The target is large ribosomal subunit protein eL20, a component of the ribosome. Its binding site combines the edge and face of a β-sheet with a neighboring helix and loops, and the binder is an antibody Fv.

Target sequence: MKAYRASGTFRSGKRDQPFTLDLVAEDDTDAENRVFSNFGSRHGTPRRFVRIESLETINPSKSTAPVVVAHFRGSATSEEE

Starting heavy and light chains: VH: QVQLVQSGAEVKKPGSSVKVSCKASGGVFTIPNASWVRQAPGQGLEWMGWINHNLDKTNYAQKFQGRVIITADESSNTAYMELNSLKSEDTAVYYCAKMNKIVFYIGGELIEELETIWGQGTMVTVSS VL: DIVLTQTPLSLPVSLGDQASISCRSSQSLLQSDGETYLHWYLQKPGQSPKLLIYKVSNRASGVPDRFSGSGSGTDFTLKISRVEAEDLGVYFCSQQDEGGRTTFGAGTKLELK

Here is the predicted structure of the unmutated complex.
């Protein structure tokens, strides 16, 4: 599992809006699928209205997104520290 | 439909600097991967560098490292290229371009294409 | 840096001829994802470059099927099966490496005899 930063545009109403989304995925294909699904569940945006224009792996420590923080700084360290 | 509109032609003296602007119009600011390419009169294309605004990342061609600064201003939908310590051999047309992979759906099918959008070019003439 | 060498630099043709342009890279363009990011552009006089072929063999939207690309590794070819007047201009190959850097070939001028 790697941390990804995706960016691009999605349709909100009559206008396109920019997005930047940090997520966790196994590979580029998995990351793309998770981006499209995220917009479906979070914004109600059909897949045809989402365009991914950039997808890059990132150092997980550079992200504050809850899903990235939770995955890479998981609960295993909280007990003894 | 997004268009890239560049600032006008400039005449500069050797040793000075130039800053060329590239404004995205007809859409939302989407120049996270803007590239700058120049072309001297009668010559080929020369890639100068690239910016990914969302990653705060720039990458410059070795030839221009130390002389070129590429920036973006999200609030104005504009990318900039500044070239310092100009010489006569810097006389060229300077292009901004979006040259990046896009991934989207058509009819339930995932599609990957290379999206290219080029500005109209900005002539910079360096003469004494 | 990856160097792209185009041949010929000038290609005089008659309308209706088949044309073939070569692009050779200084190292393999096959990337770790199994893809090859070798592209072809056409620049007509006074215009910005326009994409013709991306990733070796895929025609960009609106590009006629008389244009075809092929190749692998270090050797790539653009073919025009029947040259039309609108095809005249300078053809560039380009590549994008894994670091996001782009390089261009020197160009091939397709011109009338």
């Amino acid at each position: 599992m790697k941390a990804y930063r995706a960016s691009g545009t999605f349709r909100s109403g009559k206008r396109d809006q920019p997005f930047t989304l940090d997520l966790v995925a196994e590979d580029d294909t998995d990351a793309e699928n998770r981006v499209f699904s995220n917009f479906g569940s979070r914004h109600g945006t059909p897949r045809r209205f989402v365009r991914i224009e950039s997808l890059e792996t990132i150092n997980p420590s550079k992200s504050t997104a809850p899903v990235v923080v939770a995955h890479f700084r998981g609960s295993a360290t909280s007990e003894e520290e | 439909q997004v268009q890239l509109v560049q600032s006008g032609a400039e005449v500069k003296k050797p040793g000075s600097s130039v800053k060329v602007s590239c404004k995205a119009s007809g859409g939302v600011f989407t120049i996270p991967n803007a590239s700058w390419v120049r072309q001297a009169p009668g010559q080929g294309l020369e890639w100068m560098g690239w910016i990914n605004h969302n990653l705060d990342k720039t990458n410059y061609a070795q030839k221009f490292q130390g002389r070129v600064i590429i920036t973006a201003d999200e609030s104005s939908n504009t990318a900039y290229m500044e070239l310092n310590s100009l010489k006569s051999e810097d006389t060229a047309v300077y292009y901004c371009a979006k040259m990046n992979k896009i991934v989207f759906y058509i009819g339930g099918e995932l599609i990957e294409e290379l999206e290219t959008i080029w500005g109209q070019g900005t002539m910079v003439t360096v003469s004494s | 840096d990856i160097v792209l060498t185009q041949t010929p630099l000038s290609l005089p043709v008659s309308l209706g001829d088949q044309a073939s342009i070569s692009c050779r890279s200084s190292q393999s363009l096959l990337q770790s994802d199994g893809e090859t990011y070798l592209h072809w552009y056409l620049q007509k006089p006074g215009q910005s470059p326009k994409l013709l072929i991306y990733k070796v063999s895929n025609r960009a939207s609106g590009v006629p099927d008389r244009f075809s690309g092929s190749g692998s590794g270090t050797d790539f070819t653009l073919k025009i099966s029947r040259v039309e007047a609108e095809d005249l201009g300078v053809y560039f190959c380009s590549q994008q490496d894994e670091g996001g850097r782009t390089t261009f070939g020197a160009g091939t001028k397709l011109e009338l005899k």

All structures and binding outcomes here come from computation, and none has been measured. Numbering runs sequentially along each chain, without an antibody numbering scheme. Each step is compared with the parent sequence, the best design so far.

## Step 1

What does heavy I102V+F104H+E112R do in CDR-H3?

It is predicted to boost binding, and becomes the parent sequence. Heavy E112 has no lasting contact, whereas arginine forms a salt bridge with target E32. Heavy V102 trades packing on target E53 for R51, which heavy 104 touches as either residue. The charge reversal beside an acidic helix is a plausible cause, though no change is tested alone.

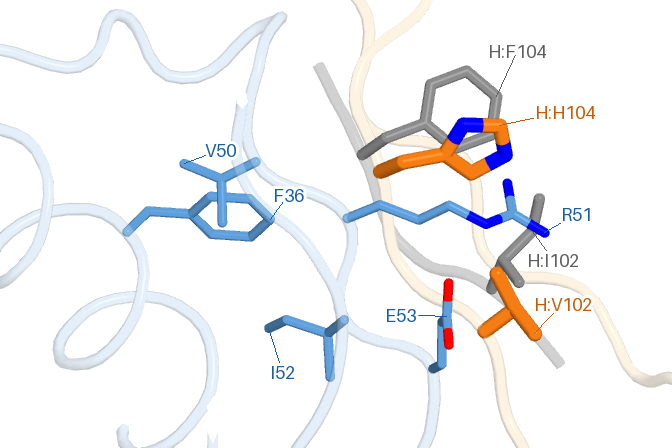
Heavy F104H and I102V near target R51, I52 and E53, with old side chains gray, new ones orange and target residues blue. Here and below, any dashes link polar atoms that lie close in one sampled model; the discussion ignores those that don't recur across predictions.

## Step 2

How does heavy N33V+E109K+L110R fare?

This is a better predicted binder, and all three changes carry forward. Heavy L110 only packs on target F36; arginine keeps that contact, pairs with target E32 and hydrogen-bonds to target N33, which may outweigh its nearness to the positive target R47. Heavy V33 gives up a hydrogen bond to target E56, heavy 109 stays out of contact, and the pose shifts.

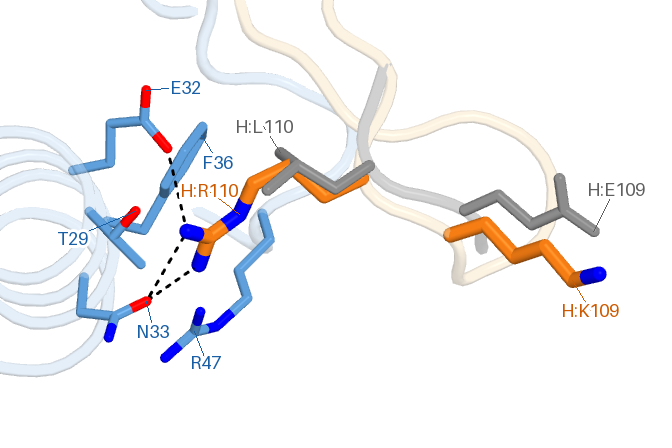
Heavy L110R and E109K with target E32, N33, F36 and R47.

## Step 3

What follows from heavy V28P+T30N+P32N in CDR-H1?

The trio is predicted to stabilize the complex and joins the parent sequence. In a shifted pose, heavy 28 leaves target P18, makes a backbone hydrogen bond to S7 and packs on G8 and E53. Heavy F29 settles on target S54, while heavy V33 and N54 reach target E56. The new asparagines make little contact, so the gain may come from reseating the loops.

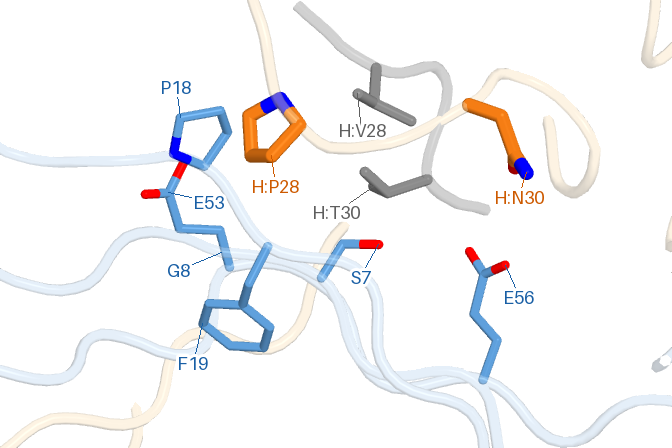
Heavy V28P and T30N near target S7, G8, P18 and E53, with the old binder overlaid on the new pose.

## Step 4

Where does heavy D56Q+K101G+V103K lead?

It is predicted to diminish binding sharply, so the parent sequence stays. Heavy D56 loses its salt bridge to target K62, and heavy K101 its bridges to target D28 and E32. Heavy K103 pairs with E32 but gives up valine's packing on target F36 and I52, probably a poor exchange. The pose also moves, dislodging heavy P28.

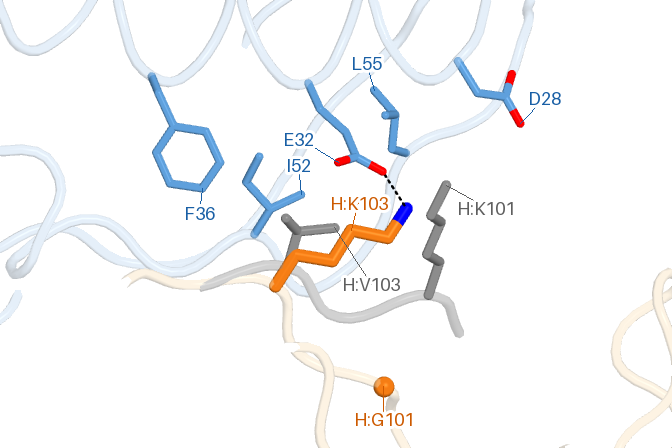
Heavy V103K and K101G with target D28, E32, F36 and I52.

## Step 5

What happens with heavy P28N+F29R+V33F?

The result is a much poorer predicted binder. Heavy N28 hydrogen-bonds to target S7 but lacks proline's packing on G8 and E53. Heavy R29 leaves target S54, and the bulky heavy F33 only grazes target E56. Together, these changes seem to loosen CDR-H1 from the sheet.

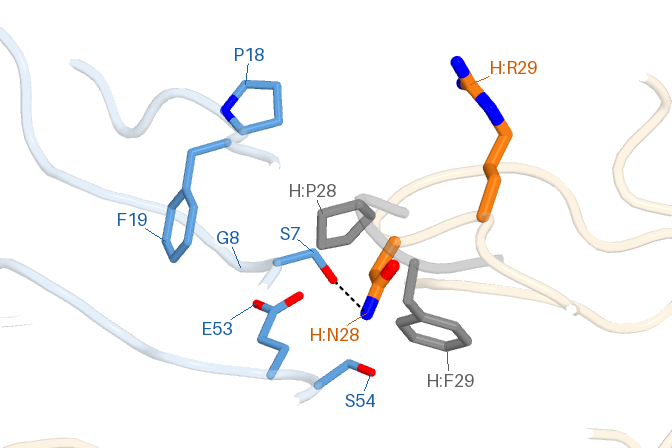
Heavy P28N and F29R near target S7, G8, E53 and S54.

## Step 6

What is the effect of heavy F29S+Y105F+E115K?

Predicted binding is essentially unchanged, and the parent sequence is kept. Heavy F105 still packs on target F36 and R47, without tyrosine's hydrogen bond to R47. Heavy S29 only brushes the sheet, and heavy K115 loses the salt bridge to target R51. These contacts may be dispensable, or offset by a new hydrogen bond from heavy N100 to the target E53 backbone.

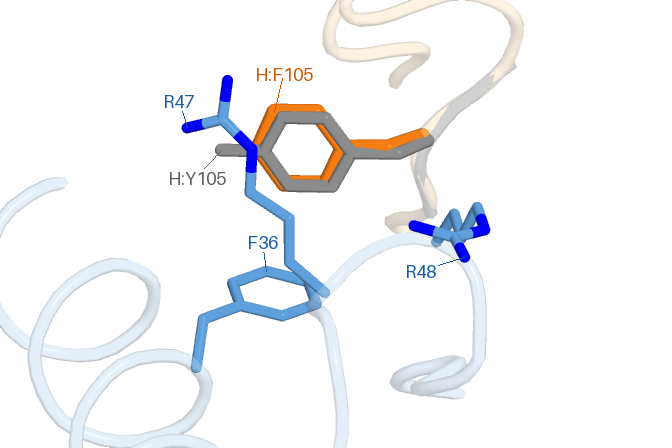
Heavy Y105F with target F36, R47 and R48.

## Step 7

How does heavy P28I+F29V+R112K compare?

It is predicted to destabilize the complex. Heavy I28 packs on target T9 and P18 in place of proline's contacts with S7, G8 and E53, and heavy V29 loses target S54. Heavy K112 retains the salt bridge to target E32 but not arginine's packing, so matching the charge may be insufficient.

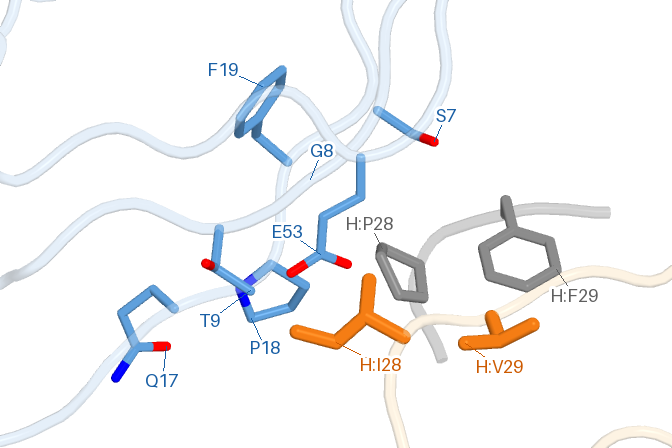
Heavy P28I and F29V near target S7, G8, T9 and P18.

## Step 8

What comes of heavy D56E+K98N+Y105Q?

Binding is predicted to diminish greatly. Heavy E56 still pairs with target K62, but neutral heavy N98 loses lysine's salt bridge to target E56. Heavy Q105 touches target F36 and R47 without tyrosine's ring or hydrogen bond. Either loss could matter, as could a pose shift that unseats heavy P28.

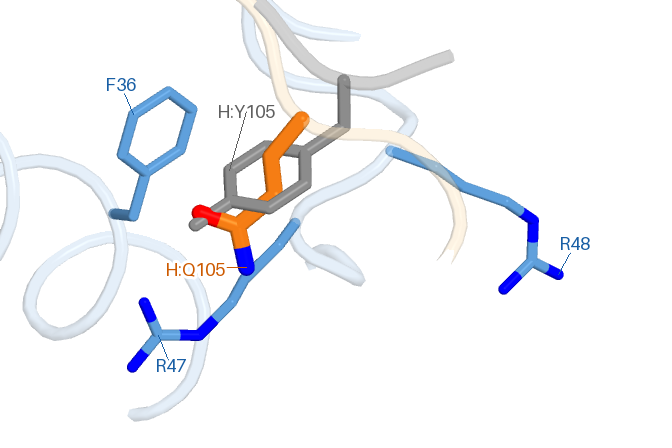
Heavy Y105Q beside target F36, R47 and R48.

## Step 9

How does the complex respond to heavy F29R+N54Q+Y105F?

The changes are predicted to destabilize it. In CDR-H2, heavy Q54 still reaches target I58 and N59, but loses asparagine's hydrogen bond to target E56 and the backbone pairing with N59. Heavy R29 leaves target S54. Since heavy Y105F is tolerated in step 6, the other two changes are likelier causes.

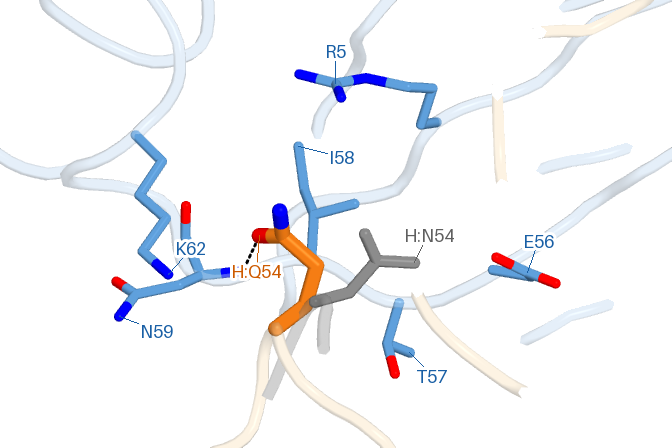
Heavy N54Q with target E56, I58 and N59.

## Step 10

What does heavy N54L+H104F+Y105K yield?

A far poorer predicted binder results. Leucine's side chain cannot hydrogen-bond, and heavy 54 loses target E56, I58 and N59, merely skimming R5, S7 and T20. Heavy F104 keeps target R51. Heavy K105 still touches target F36 and R47, but replaces a ring with a positive charge beside that arginine, probably an unfavorable match.

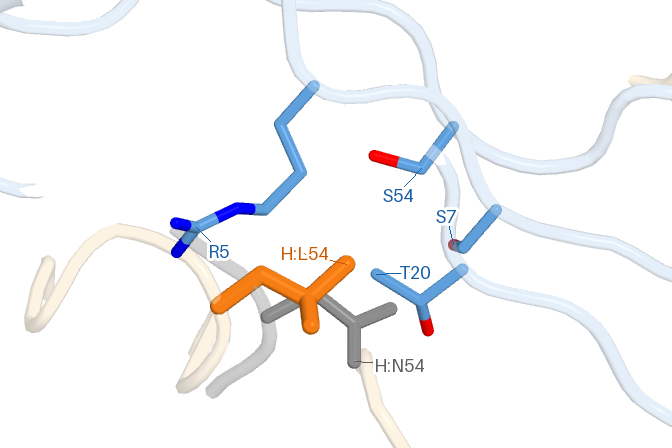
Heavy N54L near target R5, S7 and T20, with the old binder overlaid on the new pose.

## Step 11

What about heavy V33I+N100D+R112K?

This set is predicted to destabilize the complex strongly. Heavy I33 keeps target E56 and heavy K112 still pairs with target E32, though packing is lost there and between heavy F29 and target S54. These modest differences hardly explain the size of the drop. Heavy D100 brings a negative charge near target E53, so repulsion may contribute.

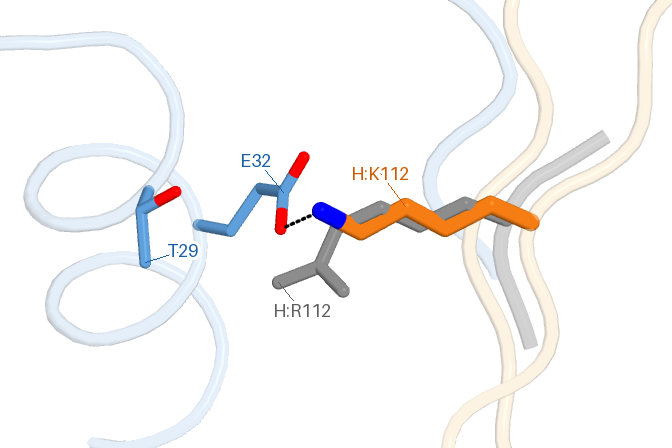
Heavy R112K with target T29 and E32.

## Step 12

How does heavy L55H+D56E+V103M turn out?

It is a poorer predicted binder. Heavy H55 adds hydrogen bonds to target T57, and heavy M103 extends valine's packing to target L55. However, heavy E56 loses the salt bridge to target K62, and heavy K101 its bridge to target E32. The added contacts apparently fail to repay those losses.

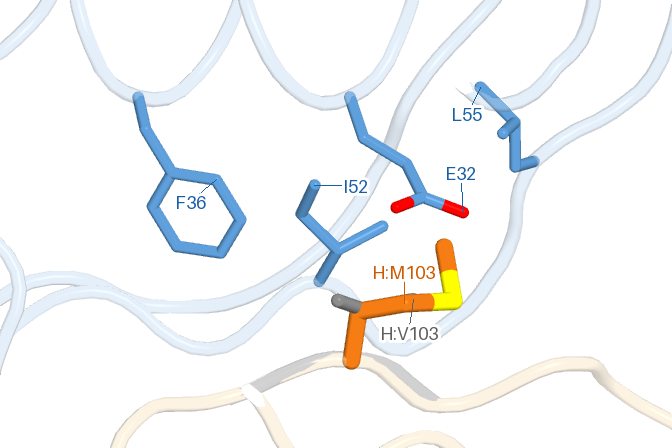
Heavy V103M among target E32, F36, I52 and L55.

## Step 13

What results from heavy V33F+V102F+R110T?

The combination is predicted to diminish binding steeply. Short, neutral heavy T110 gives up arginine's hold on target E32, N33 and F36, and heavy Y105 also loses F36 and its hydrogen bond to target R47. Heavy F33 leaves target E56, while heavy F102 moves from target R51 to E53. The weakened grip on the helix is a likely contributor.

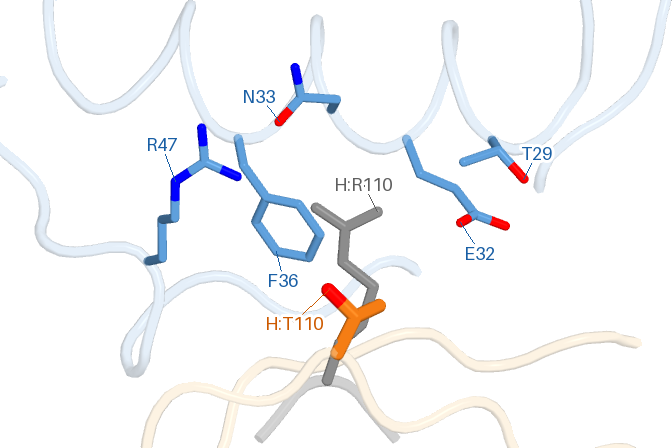
Heavy R110T with target E32, N33, F36 and R47.

## Step 14

What does heavy F29W+D56G+K101R bring?

The model predicts diminished binding. Although still positive, heavy R101 fails to reproduce lysine's salt bridges to target D28 and E32, which suggests that shape matters here too. Heavy G56 loses target K62, heavy W29 loses target S54, and the pose shifts heavy P28 off its site.

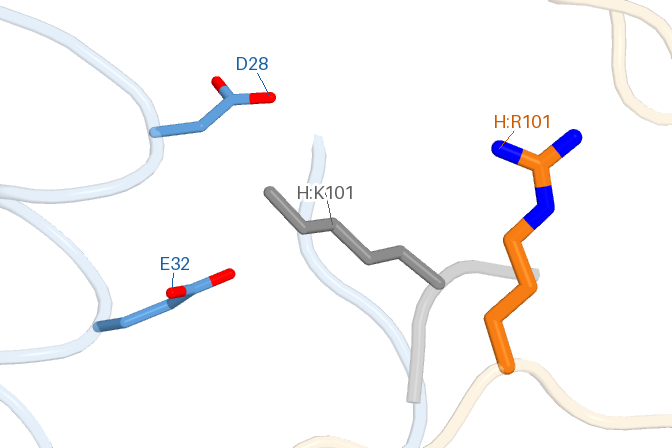
Heavy K101R with target D28 and E32.

## Step 15

Where does heavy P28S+V33L+R110V leave the design?

It becomes a poorer predicted binder. Heavy S28 keeps target S7 and G8 and hydrogen-bonds to E53, while heavy L33 still packs on target E56. Heavy V110, however, loses all of arginine's helix contacts. That seems the likeliest cost, though heavy F29 also slips off target S54.

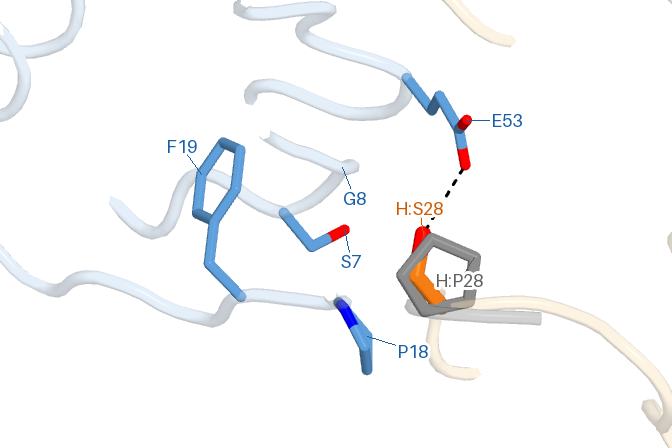
Heavy P28S near target S7, G8 and E53.

## Step 16

How does heavy F29Y+V103A+Y105W perform?

The complex is predicted to be about as stable as before, so the parent sequence remains. Heavy A103 preserves valine's packing and its backbone hydrogen bond to target I52. Heavy W105 covers target F36 and R47 without tyrosine's hydrogen bond, and heavy Y29 packs on target E53 as well as S54. Heavy K101 loses its bridge to target E32 but gains a backbone bond to S54, perhaps compensating.

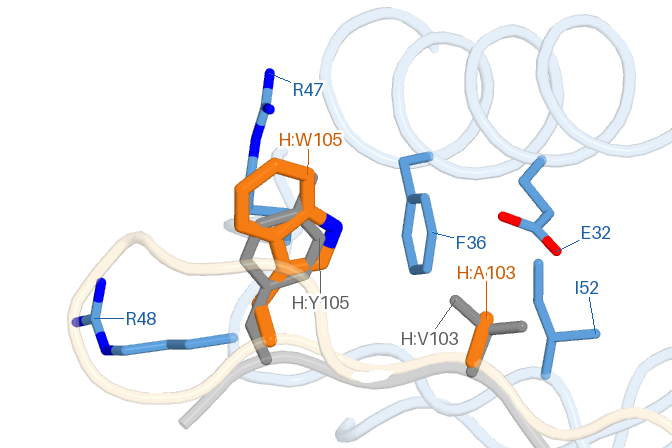
Heavy V103A and Y105W with target E32, F36, R47 and I52.

## Step 17

What is the outcome of heavy N54Y+K101R+V102Y?

Substantial destabilization is predicted. Heavy Y54 rests on target S7, abandoning E56, I58 and N59, and heavy R101 again misses target D28 and E32. Heavy Y102 adds packing on target E53 to that on R51, apparently too little to replace the polar contacts.

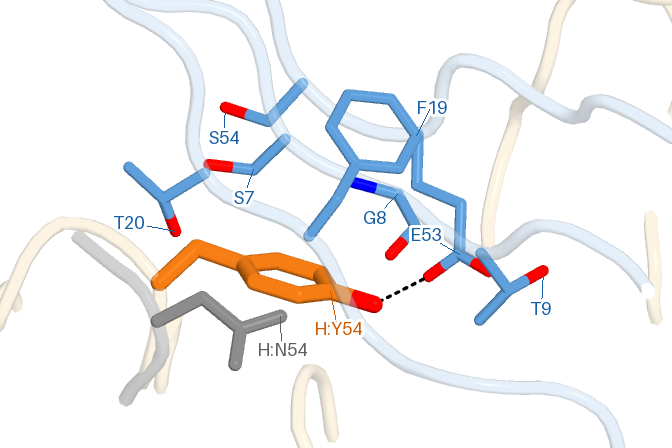
Heavy N54Y near target S7, T20 and S54, with the old binder overlaid on the new pose.

## Step 18

What happens with heavy H53N+V103F+R112N?

These changes are predicted to diminish binding severely. Heavy N53 loses a backbone hydrogen bond to target K62, and neutral heavy N112 loses target E32. Heavy F103 keeps valine's contacts, but its bulk may contribute to a pose shift that pulls heavy P28 from target S7, G8 and E53.

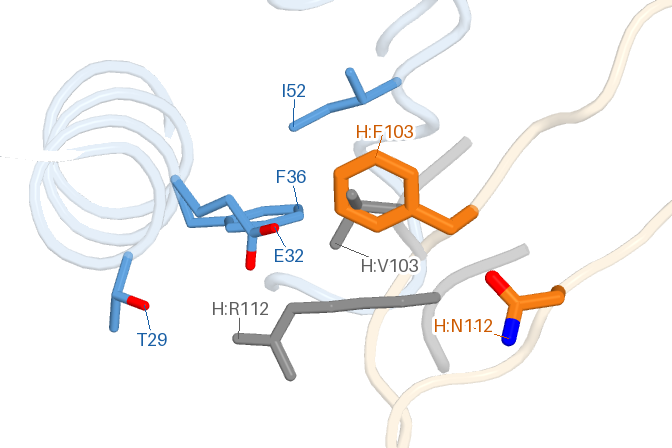
Heavy V103F and R112N with target E32, F36 and I52.

## What the target wants

The best design comes from step 3 and carries heavy V28P+T30N+P32N+N33V+I102V+F104H+E109K+L110R+E112R, with the light chain unchanged. It is a far better predicted binder than the start, with a confidently modelled interface.

Its sequences are: VH: QVQLVQSGAEVKKPGSSVKVSCKASGGPFNINVASWVRQAPGQGLEWMGWINHNLDKTNYAQKFQGRVIITADESSNTAYMELNSLKSEDTAVYYCAKMNKVVHYIGGKRIRELETIWGQGTMVTVSS VL: DIVLTQTPLSLPVSLGDQASISCRSSQSLLQSDGETYLHWYLQKPGQSPKLLIYKVSNRASGVPDRFSGSGSGTDFTLKISRVEAEDLGVYFCSQQDEGGRTTFGAGTKLELK

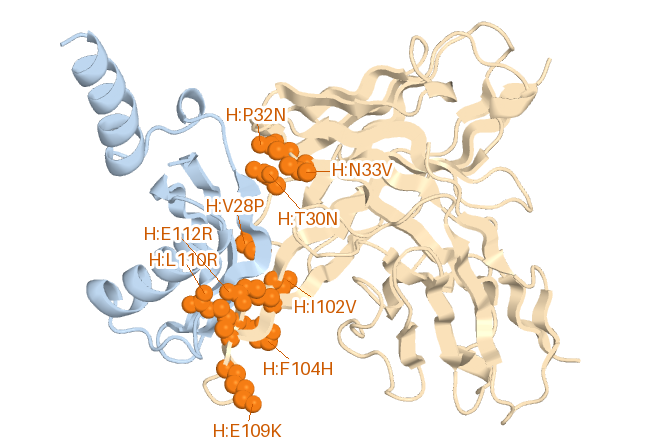
The whole final complex, with the target pale blue, the binder pale orange and side chains that differ from the start as orange spheres.

Because changes come in groups, each position's preference is an inference. The predictions favor positive side chains facing the acidic helix around target D28 and E32: lysine at heavy 101 and arginine at heavy 110 and 112. They also favor a small nonpolar residue at heavy 103, whose backbone pairs with target I52, and an aromatic ring at heavy 105 against target F36 and R47.

Along the sheet and the adjoining loop, they favor proline at heavy 28, valine at heavy 33, asparagine at heavy 54, and the salt bridges from heavy K98 to target E56 and heavy D56 to target K62. Heavy 29 and 115 appear to have some freedom.

The predictions disfavor removing the charges that face the helix, or even swapping lysine and arginine at heavy 101 or 112. They also point away from bulky residues at heavy 33, 54 and 103, a nonaromatic residue at heavy 105, and an acid at heavy 100 beside target E53.